Substitutions in a minibinder for a Roadblock/LC7 domain protein

The target is a Roadblock/LC7 domain protein from unclassified Methanomassiliicoccales.

Target sequence: MQDVAKLNNVVVKLSKMDSVVNVYASSRAGVFALGAAPKMTDRAMISAITSMMLGAAEQIGREMGDELNHVTLHLNDSCMVILGVGNKHLIGMVLDRSADPDKVAKEAISIIAQA

Starting binder sequence: MTVEQLETLIALFKGHLAINEEALKALPKSGKSYESGMIGKENAEEAIEVNKALLEQARREKAERERQ

Modelled complex:
């Protein structure tokens, strides 16, 4: 219960950032939790797919003896940042083309840490 | 989601779990990489169970539509 309230507070704060279009949270098991999934998408499918992507990226970090910071998808008209929140959740963010996704990810990690 | 989509997701999560389990065998059983891998394994296992439950629901709904 407390973790859900913290997660919601983080999602609200992130949604107010410049260049951020949509923010959602899901479990790492791929279950949509809260926020706004990308427009014109099935939020259940997006939650499942981003869970798989985050897990695969984390495995790459482990294979390299490193730790994943975040995942960035560069699409033609937008980009997406995916990052873990604790052991059980993830946050997905859709950004417009003008965004600096590494800067957004750094700010998001700071907001998550202060929650 | 459809029955076919859920069956596909379950197969993908099972593949992911298998890869994670194999990678864990190669890691020292202490340290951050092993802990992270165990968390990943647990989340993949939960994803499989969640999607199996959704699949059973989707199958019941499909069977009901076909009876009508």
């Amino acid at each position: 219960m407390q973790d859900v309230a913290k997660l919601n507070n983080v999602v609200v704060k992130l949604s107010k950032m410049d260049s951020v279009v949509n923010v959602y949270a899901s479990s790492r098991a791929g279950v949509f939790a809260l926020g706004a999934a990308p427009k014109m998408t099935d939020r259940a499918m997006i939650s499942a797919i981003t869970s798989m992507m985050l897990g695969a990226a984390e495995q790459i970090g482990r294979e390299m003896g490193d730790e994943l910071n975040h995942v960035t998808l560069h699409l033609n008209d937008s980009c997406m940042v995916i990052l873990g929140v604790g052991n059980k959740h993830l946050i997905g963010m859709v950004l417009d083309r003008s965004a600096d996704p590494d800067k957004v990810a750094k700010e998001a990690i700071s907001i998550i840490a202060q929650a | 989601m459809t029955v076919e989509q859920l069956e596909t997701l379950i197969a993908l999560f099972k593949g992911h779990l298998a890869i994670n389990e194999e990678a864990l065998k190669a890691l020292p059983k202490s340290g951050k990489s092993y802990e992270s891998g165990m968390i990943g394994k647990e989340n993949a296992e939960e994803a499989i169970e969640v999607n199996k439950a959704l699949l059973e629901q989707a199958r019941r709904e499909k069977a009901e539509r076909e009876r009508q």

Every structure and outcome here is a computed prediction of the interface, and none comes from a laboratory measurement.

1. Problem: How do A23R in binder helix 1 and S33A in helix 2 compare with the parent sequence, the best design so far? Solution: They rank about level, so neither is kept. Ala23 only grazes the target's Gln59 and Glu63, whereas arginine packs against both and forms a salt bridge with Glu63. Position 33 still just brushes target Arg62. Binder Asn20 loses its hydrogen bond to Gln59, which may offset the gain.

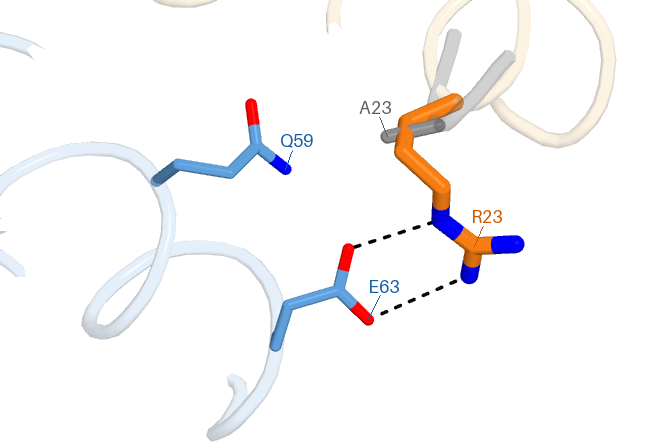
A23R beside target Gln59 and Glu63, with the old side chain gray, the new one orange and target residues blue. Only one of the repeated predictions is pictured each time, with dashes for its possible hydrogen bonds; the discussion ignores those that don't recur across predictions.

2. Problem: What do F13Y in helix 1 and S33Q in helix 2 do? Solution: The variant ranks higher and becomes the parent sequence. Phe13 packs against Ala48 and Met52 on a target helix. Tyrosine keeps the Met52 contact, and its hydroxyl allows hydrogen bonds to Ser51 and the Ala48 backbone. Gln33 reaches farther than serine, resting against target Arg62 and Gly65. Either substitution could account for the gain.

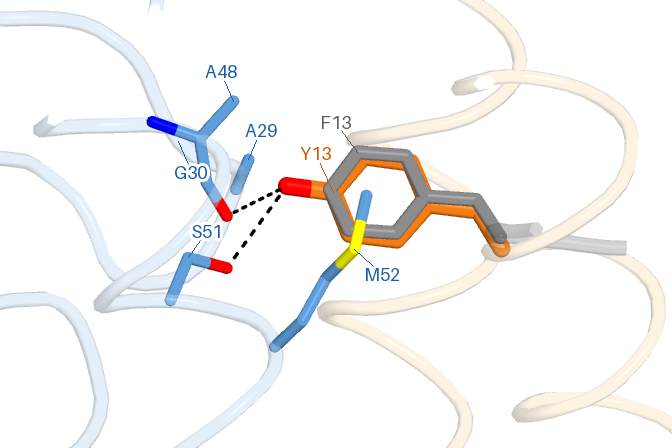
F13Y near target Ala48, Ser51 and Met52.

3. Problem: How does A23S fare alongside G40Q in helix 2? Solution: The pair ranks lower and is dropped. Ser23 hydrogen-bonds to target Gln59 and Glu63. Gly40 has no steady partner, while glutamine bonds to target Arg62 and the Gly55 backbone. However, binder Leu9 loses its packing against Met52, so the added bulk may shift the binder at the expense of hydrophobic contact.

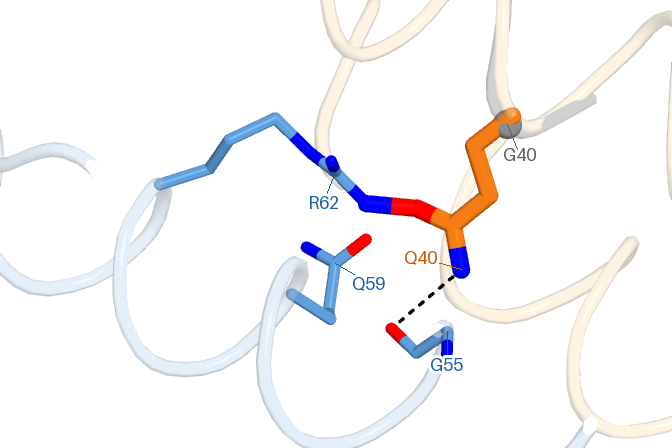
G40Q with target Gly55, Gln59 and Arg62.

4. Problem: What follows from I19M in helix 1 and G37A in helix 2? Solution: The ranking hardly moves, and the parent sequence stays. Met19 reaches target Gln59, where isoleucine makes no steady contact, and Ala37 packs against target Arg62, which glycine only skims. Binder Lys32 gains contact with Glu67, but binder Leu9 leaves Met45 and Asn20 switches its hydrogen bond from Gln59 to Arg62. These shifts may cancel out.

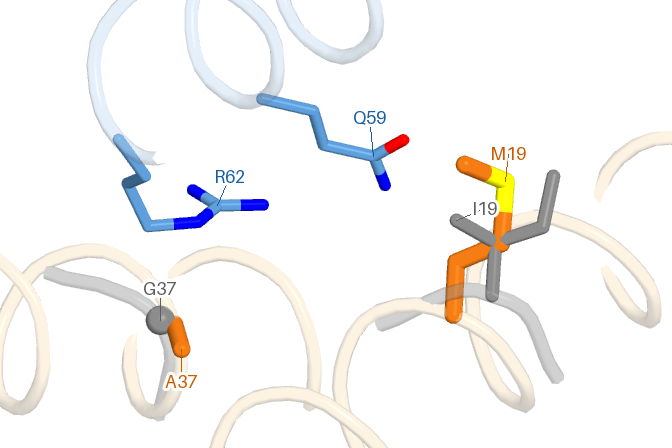
G37A and I19M near target Gln59 and Arg62.

5. Problem: Where does H16Q in helix 1 with V50I in helix 2 rank? Solution: It ranks far lower and is discarded. In the parent sequence, His16 lies against target Met52 and Val50 against target Val31. The variant cannot be placed reliably on the target, so there are no new contacts to explain the drop or assign blame.

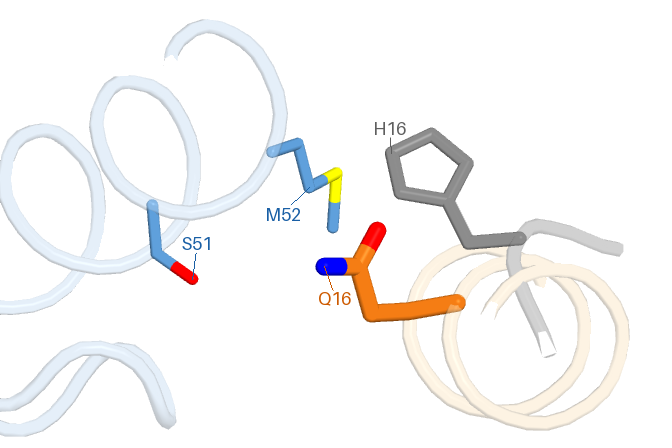
H16Q overlaid on the parent sequence's pose, near target Ser51 and Met52.

6. Problem: What happens when H16Q comes with I39V and E56A, both in helix 2? Solution: This variant also ranks far lower and is set aside. Beyond changing His16, it trims Ile39, which packs against the target's loop residue Asn87, and replaces Glu56, which has no steady partner. No trustworthy complex emerges. H16Q is common to this step and the previous one, but neither tests it alone.

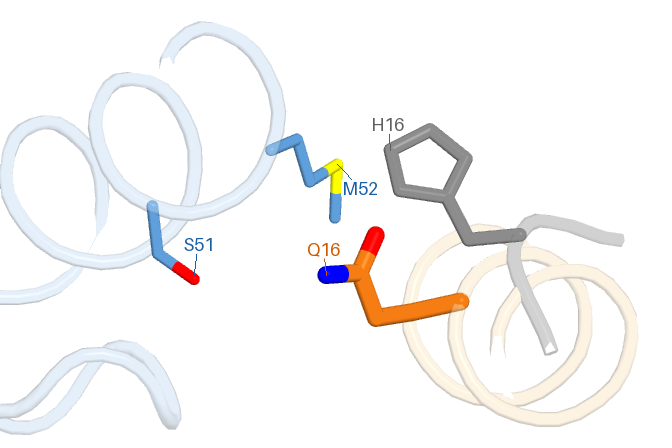
H16Q superimposed on the parent sequence's pose, beside target Ser51 and Met52.

7. Problem: How do I39V and G40Q fare together? Solution: They rank lower, leaving the parent sequence in place. Val39 keeps isoleucine's contact with target Asn87, and Gln40 again bonds to target Arg62 and the Gly55 backbone. Binder Leu9 again loses Met52, and Asn20 loses its bond to Gln59. The resemblance to step 3 suggests that glutamine fits position 40 poorly despite its hydrogen bonds.

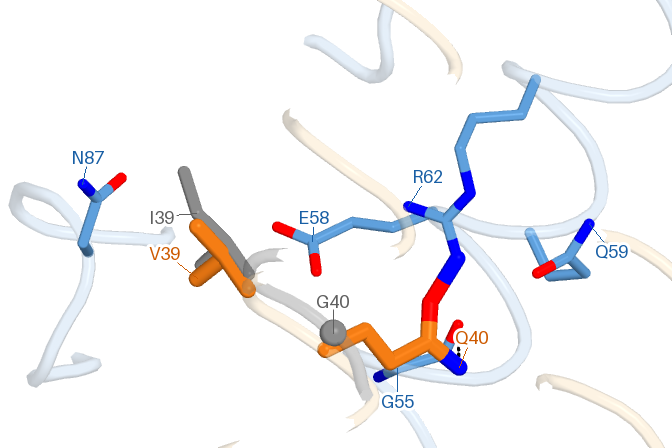
G40Q and I39V with target Gly55, Arg62 and Asn87.

8. Problem: What is the effect of N20S in helix 1 with V50I? Solution: There is no clear change in rank, and neither is retained. The shorter Ser20 gives up asparagine's hydrogen bond to target Gln59, while Ile50 packs against target Val31 as valine does. That bond appears dispensable, and isoleucine alone seems an unlikely cause of the drop in step 5.

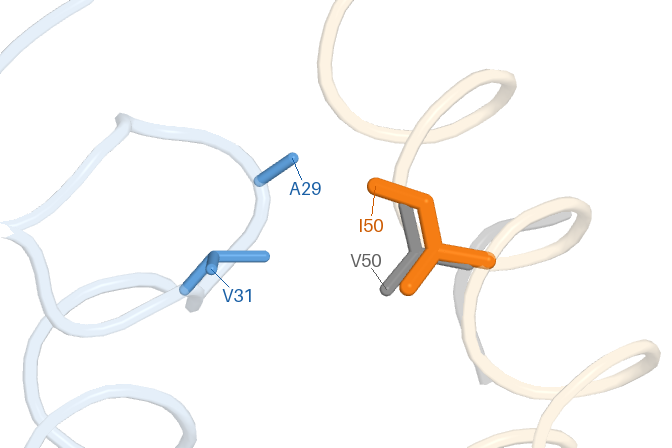
V50I beside target Ala29 and Val31.

9. Problem: How does the binder respond to A23L with A47D in helix 2? Solution: It ranks far lower, and both are rejected. Ala23 has only glancing contacts, but Ala47 sits against Ala29 in a target loop. The variant has no dependable placement. Burying a charged aspartate against that nonpolar residue is a plausible cause, though the leucine cannot be cleared.

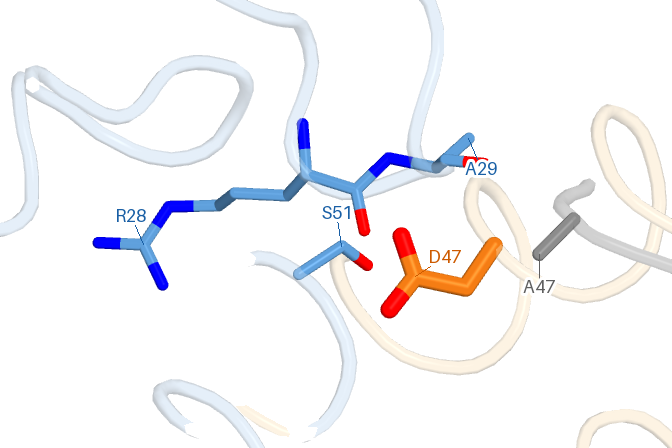
A47D overlaid on the parent sequence's pose, near target Arg28, Ala29 and Ser51.

10. Problem: What comes of I19D with E46R in helix 2? Solution: The design ranks far lower and is not kept. Ile19 has no steady partner, whereas Glu46 packs against target Ala29 and forms a salt bridge with target Lys88. The variant's position is too uncertain to read contacts from. Arginine might repel Lys88, and aspartate, a poor helix former, might weaken helix 1.

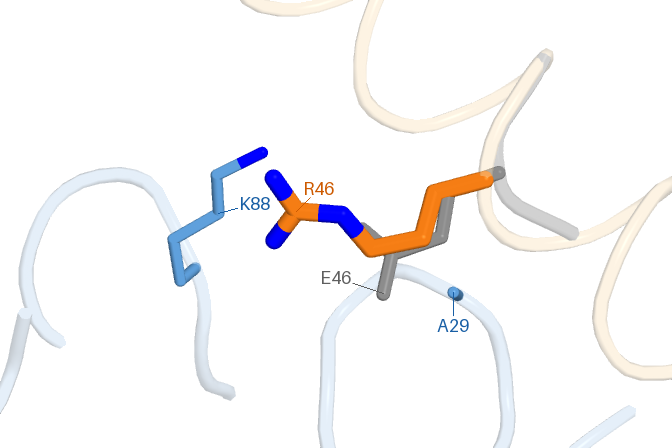
E46R superimposed on the parent sequence's pose, with target Ala29 and Lys88.

11. Problem: How does H16Q perform with G37A? Solution: The pair ranks higher and is carried forward. Gln16 packs against target Met52 as histidine does, and adds a hydrogen bond to its backbone. Ala37 settles against target Arg62 and may also steady helix 2. Binder Ile19 now meets Gln59, Asn20 switches its bond to Arg62, and Asn43 loses its bond to Lys88. Given steps 4 to 6, the effect seems to depend on the combination.

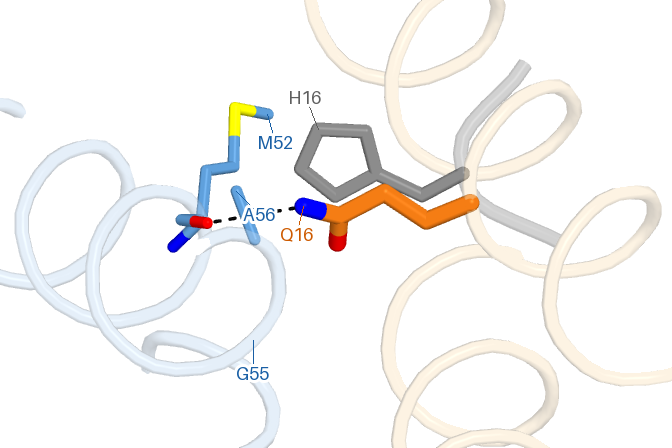
H16Q with target Met52, Gly55 and Ala56.

12. Problem: What do I19M, A23S and V50I do to this parent sequence? Solution: Together they rank higher, and all are adopted. Ser23 turns alanine's faint contact with target Gln59 into a hydrogen bond, while Met19 touches Gln59 less than isoleucine does. Ile50 keeps the packing against target Val31. The new bond is a plausible contributor, but no substitution is isolated.

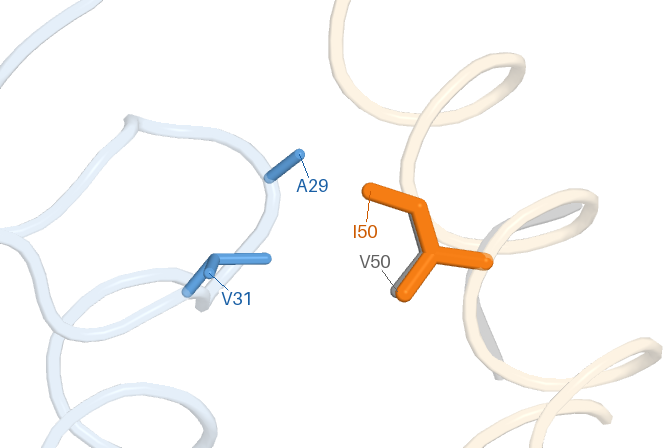
V50I next to target Ala29 and Val31.

13. Problem: Where do Q33D and I50L leave the design? Solution: It ranks far lower, so the parent sequence stands. Gln33 packs against target Arg62 and Gly65 and bonds to the Asp66 backbone, but the shorter aspartate keeps only Arg62. Binder Lys32 also loses Glu67, suggesting that this acidic target loop disfavors another negative charge. Leu50, branched differently from isoleucine, scarcely reaches target Val31. Both losses may matter.

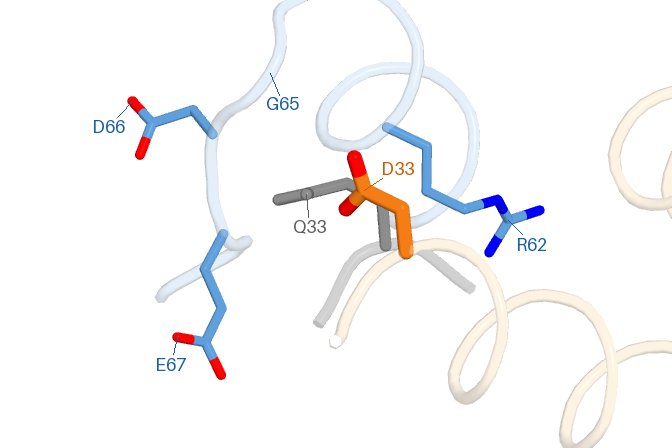
Q33D near target Arg62, Gly65, Asp66 and Glu67.

14. Problem: How do M19N and S23N compare with the parent sequence? Solution: They rank about the same and are not adopted. Asn19 packs against and hydrogen-bonds to target Gln59, which methionine only brushes. Asn23 trades serine's bond to Gln59 for bonds to target Arg62 and Glu63. Extra polar contacts here may earn little because water competes for the same groups.

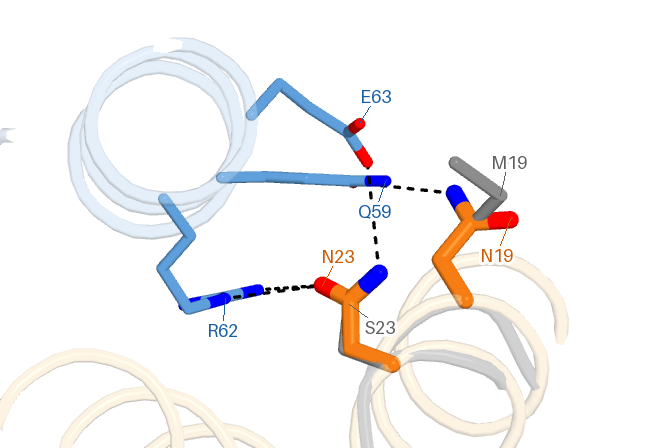
S23N and M19N with target Gln59, Arg62 and Glu63.

15. Problem: What results from Y13N with the reversion I50V? Solution: The variant ranks lower and is dropped. Asn13 loses tyrosine's bonds to target Ser51 and Ala48 and hardly meets Met52. Val50 still packs against target Val31, as isoleucine does. Losing the ring is the likelier cause, since asparagine is polar but lacks its reach and surface.

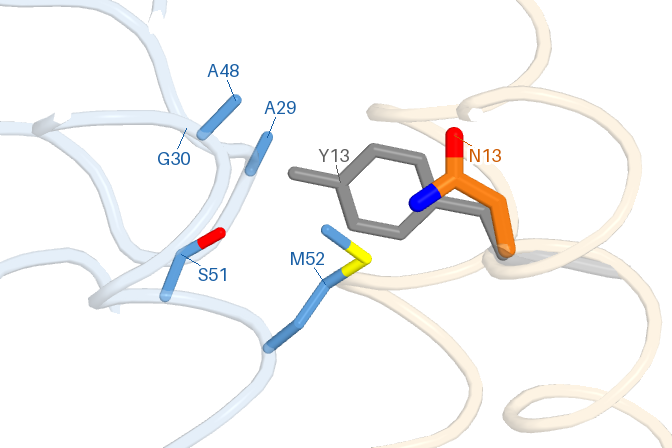
Y13N near target Ala48, Ser51 and Met52.

16. Problem: What happens with L12A and N20S, both in helix 1? Solution: The design ranks higher, and both are kept. Ala12 gives up most of leucine's contact with target Met52, and Ser20 loses asparagine's bond to target Arg62. Meanwhile, binder Ser36 gains a backbone hydrogen bond with Arg62, and binder Ile39 packs against Arg28. Smaller side chains may let helix 2 seat more closely, although the contacts do not establish this.

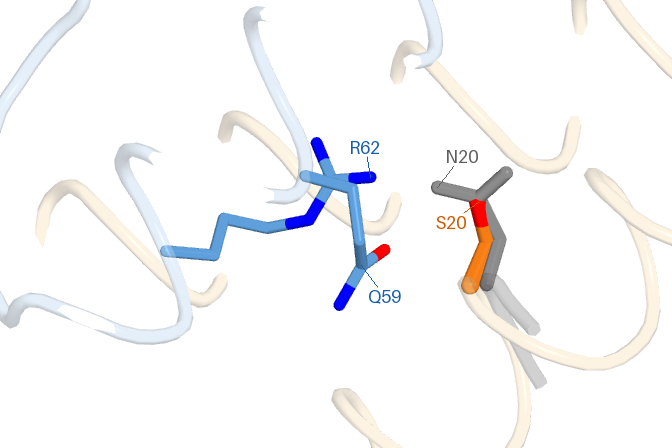
N20S beside target Gln59 and Arg62.

The design from step 16 is the best overall, ranking far higher than the start with a confidently predicted interface. It carries L12A, F13Y, H16Q, I19M, N20S, A23S, S33Q, G37A and V50I.

Final binder sequence: MTVEQLETLIAAYKGQLAMSEESLKALPKSGKQYESAMIGKENAEEAIEINKALLEQARREKAERERQ

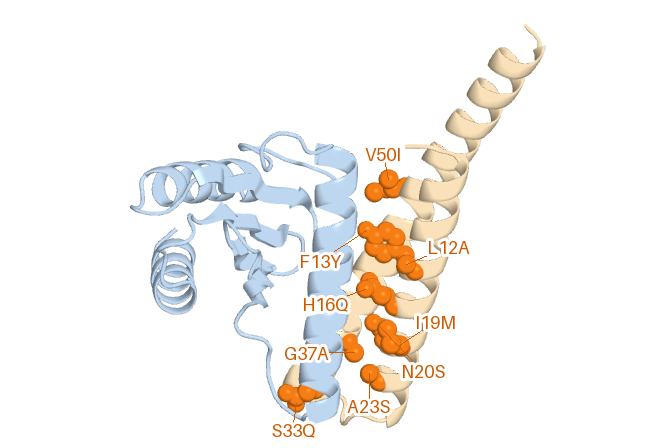
The final complex, with the target pale blue, the binder pale orange and side chains that differ from the start as orange spheres.

Along binder helix 1, the predictions favor nonpolar packing combined with well-placed polar groups. Leu9 covers target Ala48 and Met52, Tyr13 supplies a ring against Met52 and a hydroxyl for Ser51, and Gln16 bonds to the Met52 backbone, though it succeeds only in some combinations. Small residues suit positions 12 and 20, while 19 and 23, near target Gln59, accept several side chains.

Along helix 2, they favor Gln33, Ser36 and Ala37 around target Arg62, with Lys32 opposite target Glu67. Binder Ile39 and Asn43 meet the target's loop residues Arg28 and Asn87. Glu46 and a small Ala47 suit target Ala29, and a beta-branched isoleucine or valine at 50 suits target Val31.

The predictions argue against glutamine at binder position 40, asparagine at 13, aspartate at 19, 33 or 47, arginine at 46 and leucine at 23 or 50, although each is tested only alongside another substitution. Added hydrogen bonds do not reliably raise the ranking, particularly when packing against target Met52 is lost in exchange.